Interviewer: The target is a UPF0262 family protein from Alphaproteobacteria: MADRADESRFQIASVSLDERLVLRRTPEIEQERAVAIFDLVERNRFRLLEGPAGPYALHLAVVERKLALRVAAPDGSPPVNISISLGGFRRVVKDYFTVCDSYYEAIKRLSPSQIEAIDMGRRALHDEGADKLQQALAAHVELDHDTARRLFTLLCVLHFRARSE

The starting minibinder is: MKSLKEINKEILEKIKEMDKEERIKFSAKIVEFLYDFIKKIDDDSEESKKIRRLLFREFRQLFFVLLVDLENDEEMFEKLVEILEKLTKQ

Here is the predicted structure of the unmutated complex.
């Protein structure tokens, strides 16, 4: 198949984050942000179950312990707003940041084999967060697991940046 | 001619042999070069988009090393964050 242009109707074309309150900025979080945005826009599957087709402009925010997704379609329709509770993500977000700290320490030593191994383990930890996010969004969005993994990373980034600790 | 992948690998190997002071100075030079380079490809042409995507893809490990090395240099850290934002924008 030479042309996949019709598949863009079920894809995110751009992502923006609510960055009005940034209290912490670290190498590992800036890297996670950049990688997640890049990978998400390069390849994703994201389809509103009830709403217009893509390609979508997606805006993400963490507001009052909820993840807010604002999904804008190119047809001029009002954006679709989705909100999910973050209460069920507390443990998996904490575990994610523990692994990020390990990755940061491995980079400081510049051990290529350790960096690769920790990076692989970090991706595996994403699976639990992605599963939870995919399930939480299931009433609103059809998305594949890799897309959910990248969105989970961005949820973690937003959560981290908003905390004072 | 060396590919970006080969260049990335050679830079990381060279940094491995440096002490902390040498690494910080070398990393800052890399960020300054990239900062100037990214301005030349910061347009909406398809050619520039391809170069930005390739650069991010091939140098993503290097970018993390640079962020760590320069975390205490506010000016260089902010330049690197700007580079990353430009490389990932659409």
């Amino acid at each position: 198949m030479a042309d996949r242009a019709d598949e863009s109707r079920f894809q995110i074309a751009s992502v923006s984050l609510d960055e009005r309150l940034v209290l912490r900025r670290t190498p590992e979080i800036e890297q996670e942000r950049a990688v997640a945005i890049f990978d998400l826009v390069e390849r994703n599957r994201f389809r509103l179950l009830e709403g217009p087709a893509g390609p979508y402009a997606l805006h993400l925010a963490v507001v009052e312990r909820k993840l807010a997704l604002r999904v804008a379609a190119p047809d001029g329709s009002p954006p679709v707003n989705i909100s999910i509770s973050l209460g069920g993500f507390r443990r998996v977000v904490k575990d994610y940041f523990t692994v990020c700290d390990s990755y940061y320490e491995a980079i400081k030593r510049l051990s290529p084999s350790q960096i690769e191994a920790i990076d692989m383990g970090r991706r595996a930890l994403h699976d639990e967060g992605a599963d939870k996010l995919q399930q939480a969004l299931a009433a609103h969005v059809e998305l594949d697991h890799d897309t959910a993994r990248r969105l989970f990373t961005l949820l973690c980034v937003l959560h981290f940046r908003a905390r004072s600790e | 001619m060396k590919s970006l992948k080969e260049i990335n690998k050679e830079i990381l190997e060279k940094i491995k042999e440096m002490d902390k002071e040498e690494r910080i100075k070398f990393s800052a030079k890399i960020v300054e070069f990239l900062y100037d380079f990214i301005k030349k490809i910061d347009d909406d042409s398809e050619e520039s988009k391809k170069i930005r995507r390739l650069l991010f893809r091939e140098f993503r490990q290097l970018f993390f090393v640079l962020l760590v090395d320069l975390e205490n240099d506010e000016e260089m850290f902010e330049k690197l964050v700007e580079i990353l934002e430009k490389l990932t924008k659409q």

Where do they meet?

Designer: Mainly along the target's helical stretch from P27 to E42, with Y104, I107 and K108 nearby. Binder helix 3 lays F56, F64, L67 and V68 against this surface, while its arginines pair with the target's D39 and E42. Binder helix 4 adds F77, V81, L84 and T88. All structures here, and all verdicts on binding, are computed rather than measured.

Interviewer: Do the binder mutations F56->W, Q61->F and Q90->L together improve or worsen binding?

Designer: They worsen predicted binding greatly, leaving no reliable pose. F56 normally rests on the target's A34, V35 and F38, Q61 grazes its I115, and Q90 meets its V41. Tryptophan may be too bulky, but no mutation is isolated.

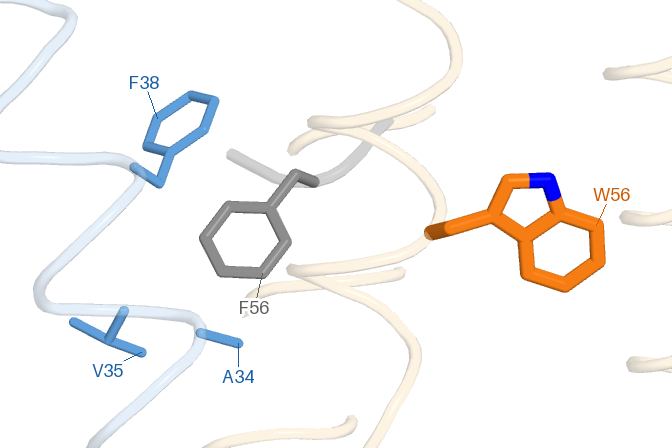
F56->W overlaid on the earlier pose near A34, V35 and F38, with the old side chain gray, the new one orange and target residues blue. Throughout, dashed lines are the polar contacts of just the one model drawn; the text goes by what most predictions agree on, which may be fewer bonds.

Interviewer: Assume L67->N is introduced. Is binding predicted to drop?

Designer: Yes, sharply, and the binder can't be placed with confidence. Leucine lies against the target's P27, E30 and Q31. Shorter, polar asparagine probably covers their nonpolar atoms poorly.

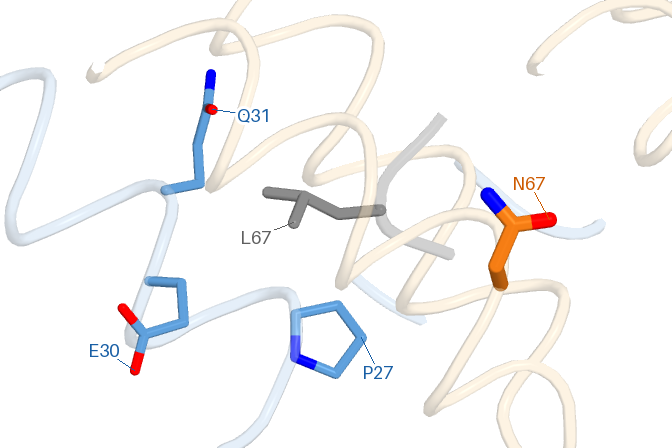
L67->N overlaid on the earlier pose, beside target P27, E30 and Q31.

Interviewer: Does binding survive L67->Q intact?

Designer: No, it's predicted to weaken greatly. Glutamine keeps the target's P27 and hydrogen-bonds to its Q31, but loses E30. Binder F64 and E71 also lose touch with P27. Apparently the hydrogen bond can't replace leucine's packing.

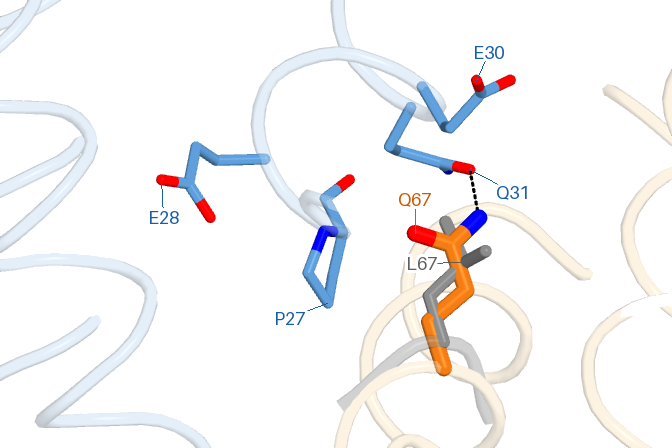
L67->Q with target P27, E28, E30 and Q31.

Interviewer: Does L67->E impair binding?

Designer: Yes, severely in the prediction, with no trustworthy pose. Glutamate would replace a hydrophobic contact with a negative charge beside the target's E30, which plausibly repels it.

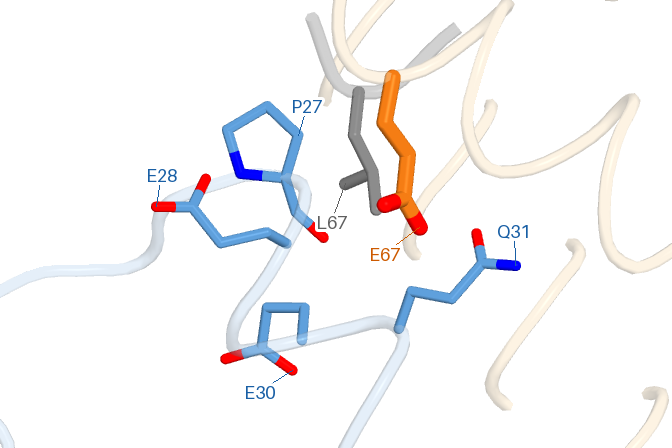
L67->E among target P27, E28, E30 and Q31.

Interviewer: Does Q61->Y improve or worsen binding?

Designer: It improves predicted binding, and this variant becomes the baseline. Glutamine only brushes the target's I115, whereas tyrosine settles against it. A broad ring likely suits that hydrophobic side chain better than an amide does.

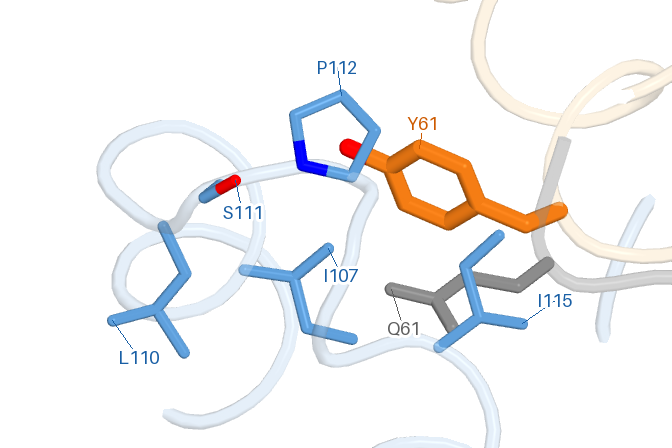
Q61->Y near target I107, P112 and I115.

Interviewer: Add Y61->L, F64->L and E85->D. Is binding predicted to drop?

Designer: Yes, it drops. L61 gives up the target's I115 and merely skims I107. F64 spans the target's P27, E28, Q31, Y104, I107 and K108, but L64 retains only Q31 and I107. D85 keeps a salt bridge to the target's R33. Losing the rings is a likely cause, though the effects can't be separated.

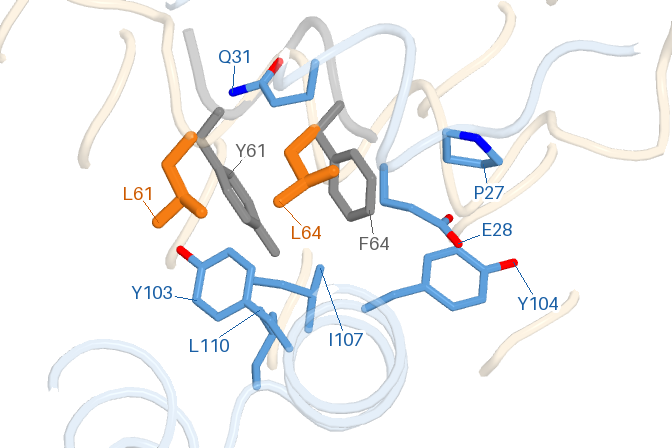
F64->L and Y61->L with target residues including P27, Q31, Y104 and I107.

Interviewer: Does binding survive R60->L, L67->S and E71->G intact?

Designer: No, it's predicted to fall steeply, and no pose is convincing. The baseline's R60 hydrogen-bonds to the target's Q31 backbone, touches V35, and forms salt bridges with D39 and D119. Leucine can't supply those polar bonds. Serine and glycine also trim side chains that meet the target's P27, so any of these mutations could contribute.

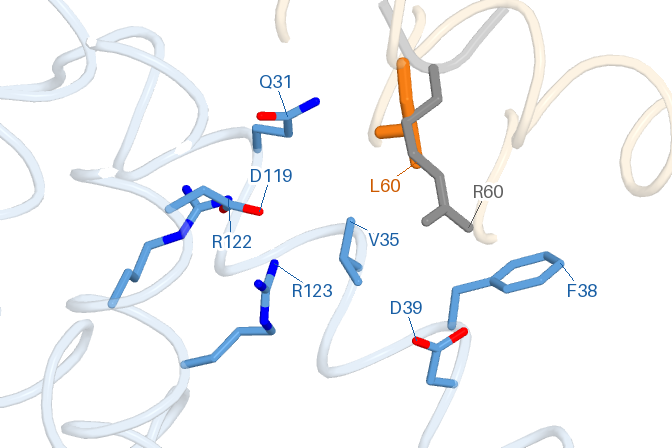
R60->L near target Q31, V35, D39 and D119.

Interviewer: Does L67->W impair binding?

Designer: Yes, the computed loss is large, and the placement becomes uncertain. Tryptophan is hydrophobic but may not fit against the target's P27, E30 and Q31. Size and shape seem to matter alongside polarity.

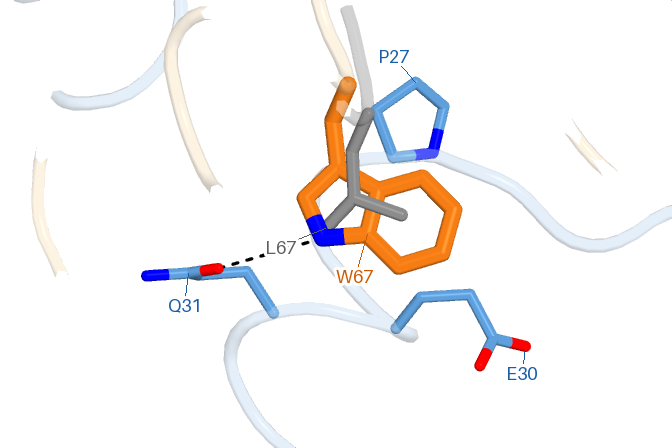
L67->W beside target P27, E30 and Q31.

Interviewer: Do L67->H, E85->W and T88->I improve or worsen binding?

Designer: They're predicted to worsen it greatly, without a dependable pose. Histidine displaces leucine, tryptophan can't keep E85's salt bridge to the target's R33, and isoleucine replaces a threonine on its A34, I37 and F38. The earlier results make position 67 a suspect, but say nothing about I88.

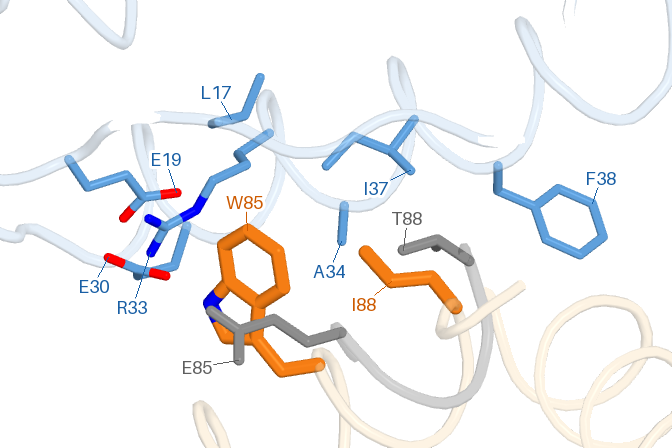
T88->I and E85->W near target R33, A34, I37 and F38.

Interviewer: Suppose Y61->T is introduced. Is binding predicted to drop?

Designer: Yes, a long way. Threonine loses the target's I115 and only grazes I107, while binder F77 loses the target's R25. Shorter reach probably matters, though these contacts don't fully explain so large a fall.

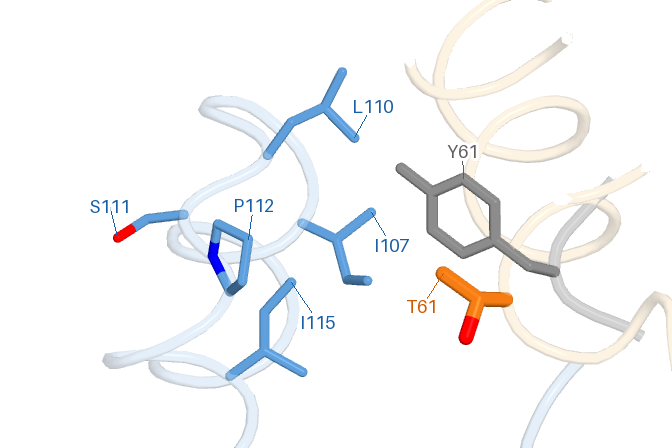
Y61->T near target I107, P112 and I115.

Interviewer: Does binding survive F64->N, E85->D and K89->R intact?

Designer: No, it's expected to weaken. N64 keeps just the target's Q31 and I107, much as leucine does. D85 still pairs with the target's R33, and neither residue at binder position 89 makes a lasting contact. That points toward the missing ring, without isolating it.

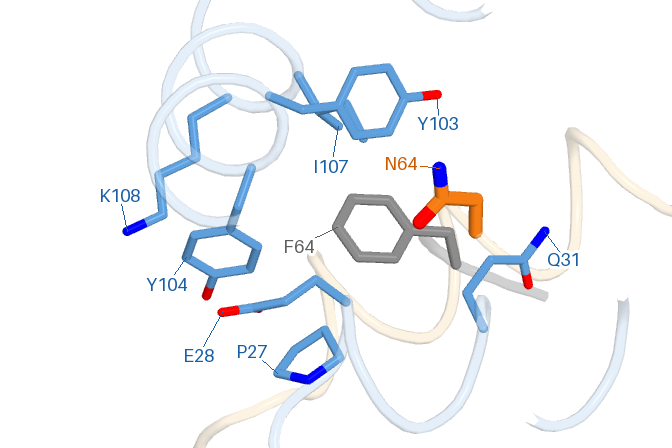
F64->N among target P27, Q31, Y104, I107 and K108.

Interviewer: Do L67->I, V68->S and T88->M impair binding?

Designer: Yes, heavily in the prediction, and no credible pose emerges. Isoleucine shifts the branch point at 67, serine removes valine's hydrophobic surface from the target's P27 and K108, and methionine puts a longer chain by its A34, I37 and F38. Their separate effects are unknown.

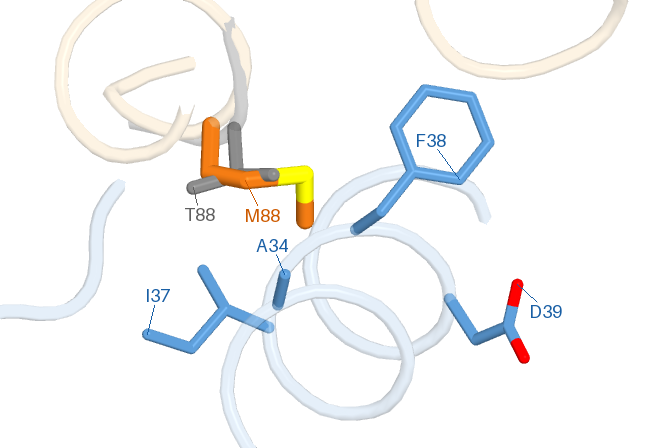
T88->M overlaid on the earlier pose, near target A34, I37 and F38.

Interviewer: Do E78->D, E85->D and T88->I improve or worsen binding?

Designer: They improve predicted binding, so all join Y61 in the new baseline. D78 keeps the salt bridge to the target's R25. D85 keeps the one to its R33, no longer packing against it but also no longer sitting near the target's like-charged E19. I88 meets the same target residues as threonine, A34, I37 and F38, with a wholly nonpolar side chain. Less repulsion and better hydrophobic matching are plausible, but no single mutation can take the credit.

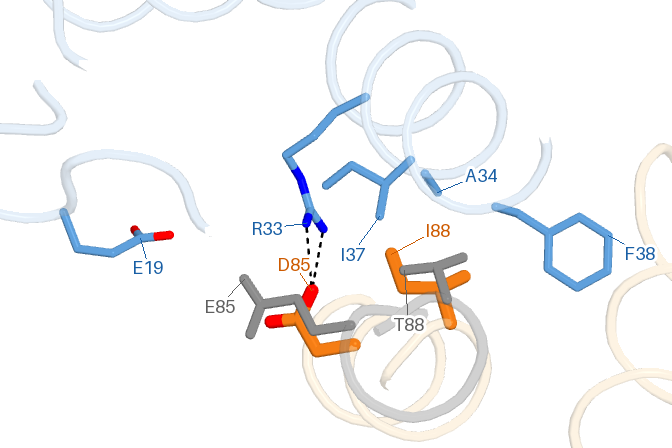
T88->I and E85->D with target E19, R33, A34, I37 and F38.

Interviewer: Assume R57->N, L84->I and I88->G are introduced. Is binding predicted to drop?

Designer: Yes, markedly. N57 still touches the target's F38 but loses the salt bridge to E42. I84 hardly reaches the target's A34, and G88 leaves A34 and I37, just brushing F38. Binder L67 also loses the target's E30. The losses in charge pairing and packing probably add up.

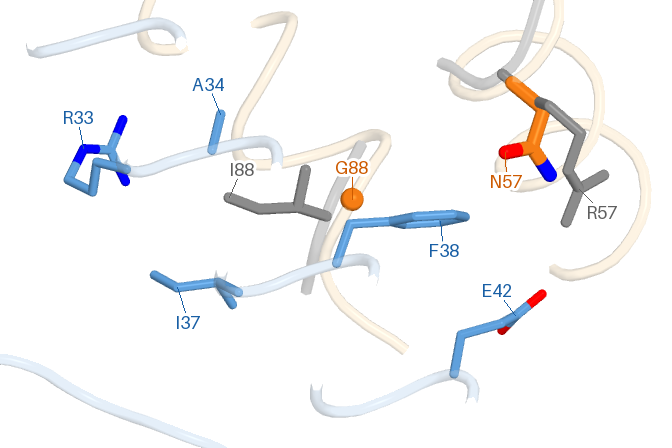
I88->G and R57->N near target A34, I37, F38 and E42.

Interviewer: Does binding survive L12->W, R57->W and I88->W intact?

Designer: No, it's predicted to weaken drastically, with the pose left in doubt. Binder L12 only skims the target's P112. Tryptophan can't reproduce R57's salt bridge to the target's E42, and at 88 it may crowd the target's A34, I37 and F38. Which matters most is unresolved.

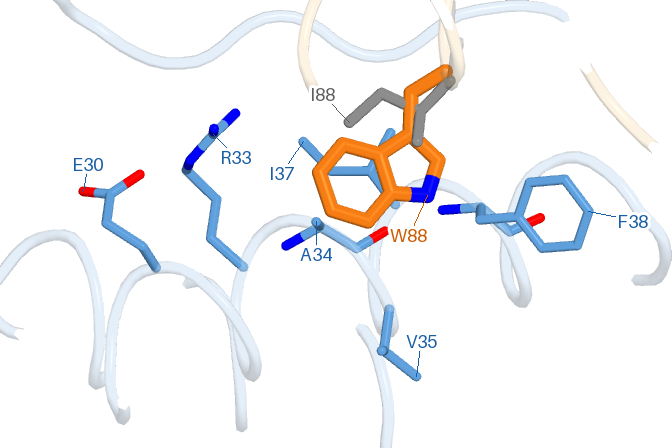
I88->W overlaid on the earlier pose, near target A34, I37 and F38.

Interviewer: Do R60->L, L67->V and Q90->N impair binding?

Designer: Yes, the predicted loss is large, again without a reliable pose. Leucine forfeits R60's bonds to the target's Q31 and D39, valine has less reach toward its P27, E30 and Q31, and asparagine shortens the side chain at its V41. R60->L only ever comes with a change at 67, so its own cost remains uncertain.

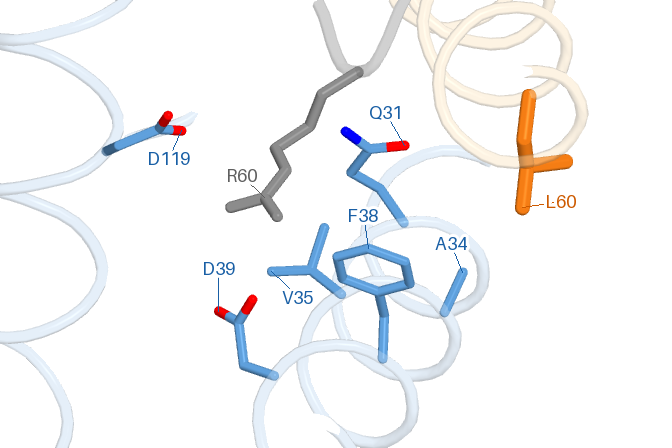
R60->L overlaid on the earlier pose, near target Q31, V35 and D39.

Interviewer: Which design comes out best?

Designer: The one carrying Q61->Y, E78->D, E85->D and T88->I. It's predicted to bind far better than the start, with a confidently modelled interface where Y61 touches the target's I107 as well as I115.

Its sequence is: MKSLKEINKEILEKIKEMDKEERIKFSAKIVEFLYDFIKKIDDDSEESKKIRRLLFREFRYLFFVLLVDLENDEEMFDKLVEILDKLIKQ

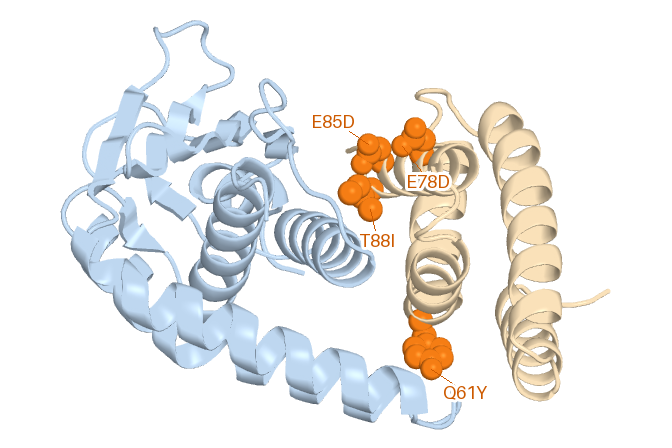
The final complex, with the target pale blue, the binder pale orange and side chains that differ from the start as orange spheres.

Interviewer: What does this target want from a binder?

Designer: The predictions favor leucine at binder position 67, against the target's P27, E30 and Q31, and tyrosine at 61, reaching its I115. Single mutations support both. With less direct evidence, they favor phenylalanine at 64, bridging the target's P27 region and its Y104 to K108 stretch, and F56, L84 and I88 over its patch around A34 and F38.

Around that packing, the favored design matches charges: binder R53 and R57 to the target's E42, R60 to its D39, D78 to its R25, and D85 to its R33. The predictions argue against polar, charged or oversized residues at 67 and a small one at 61. More tentatively, they discourage losing the ring at 64, removing the arginines at 57 and 60, or putting glycine or tryptophan at 88.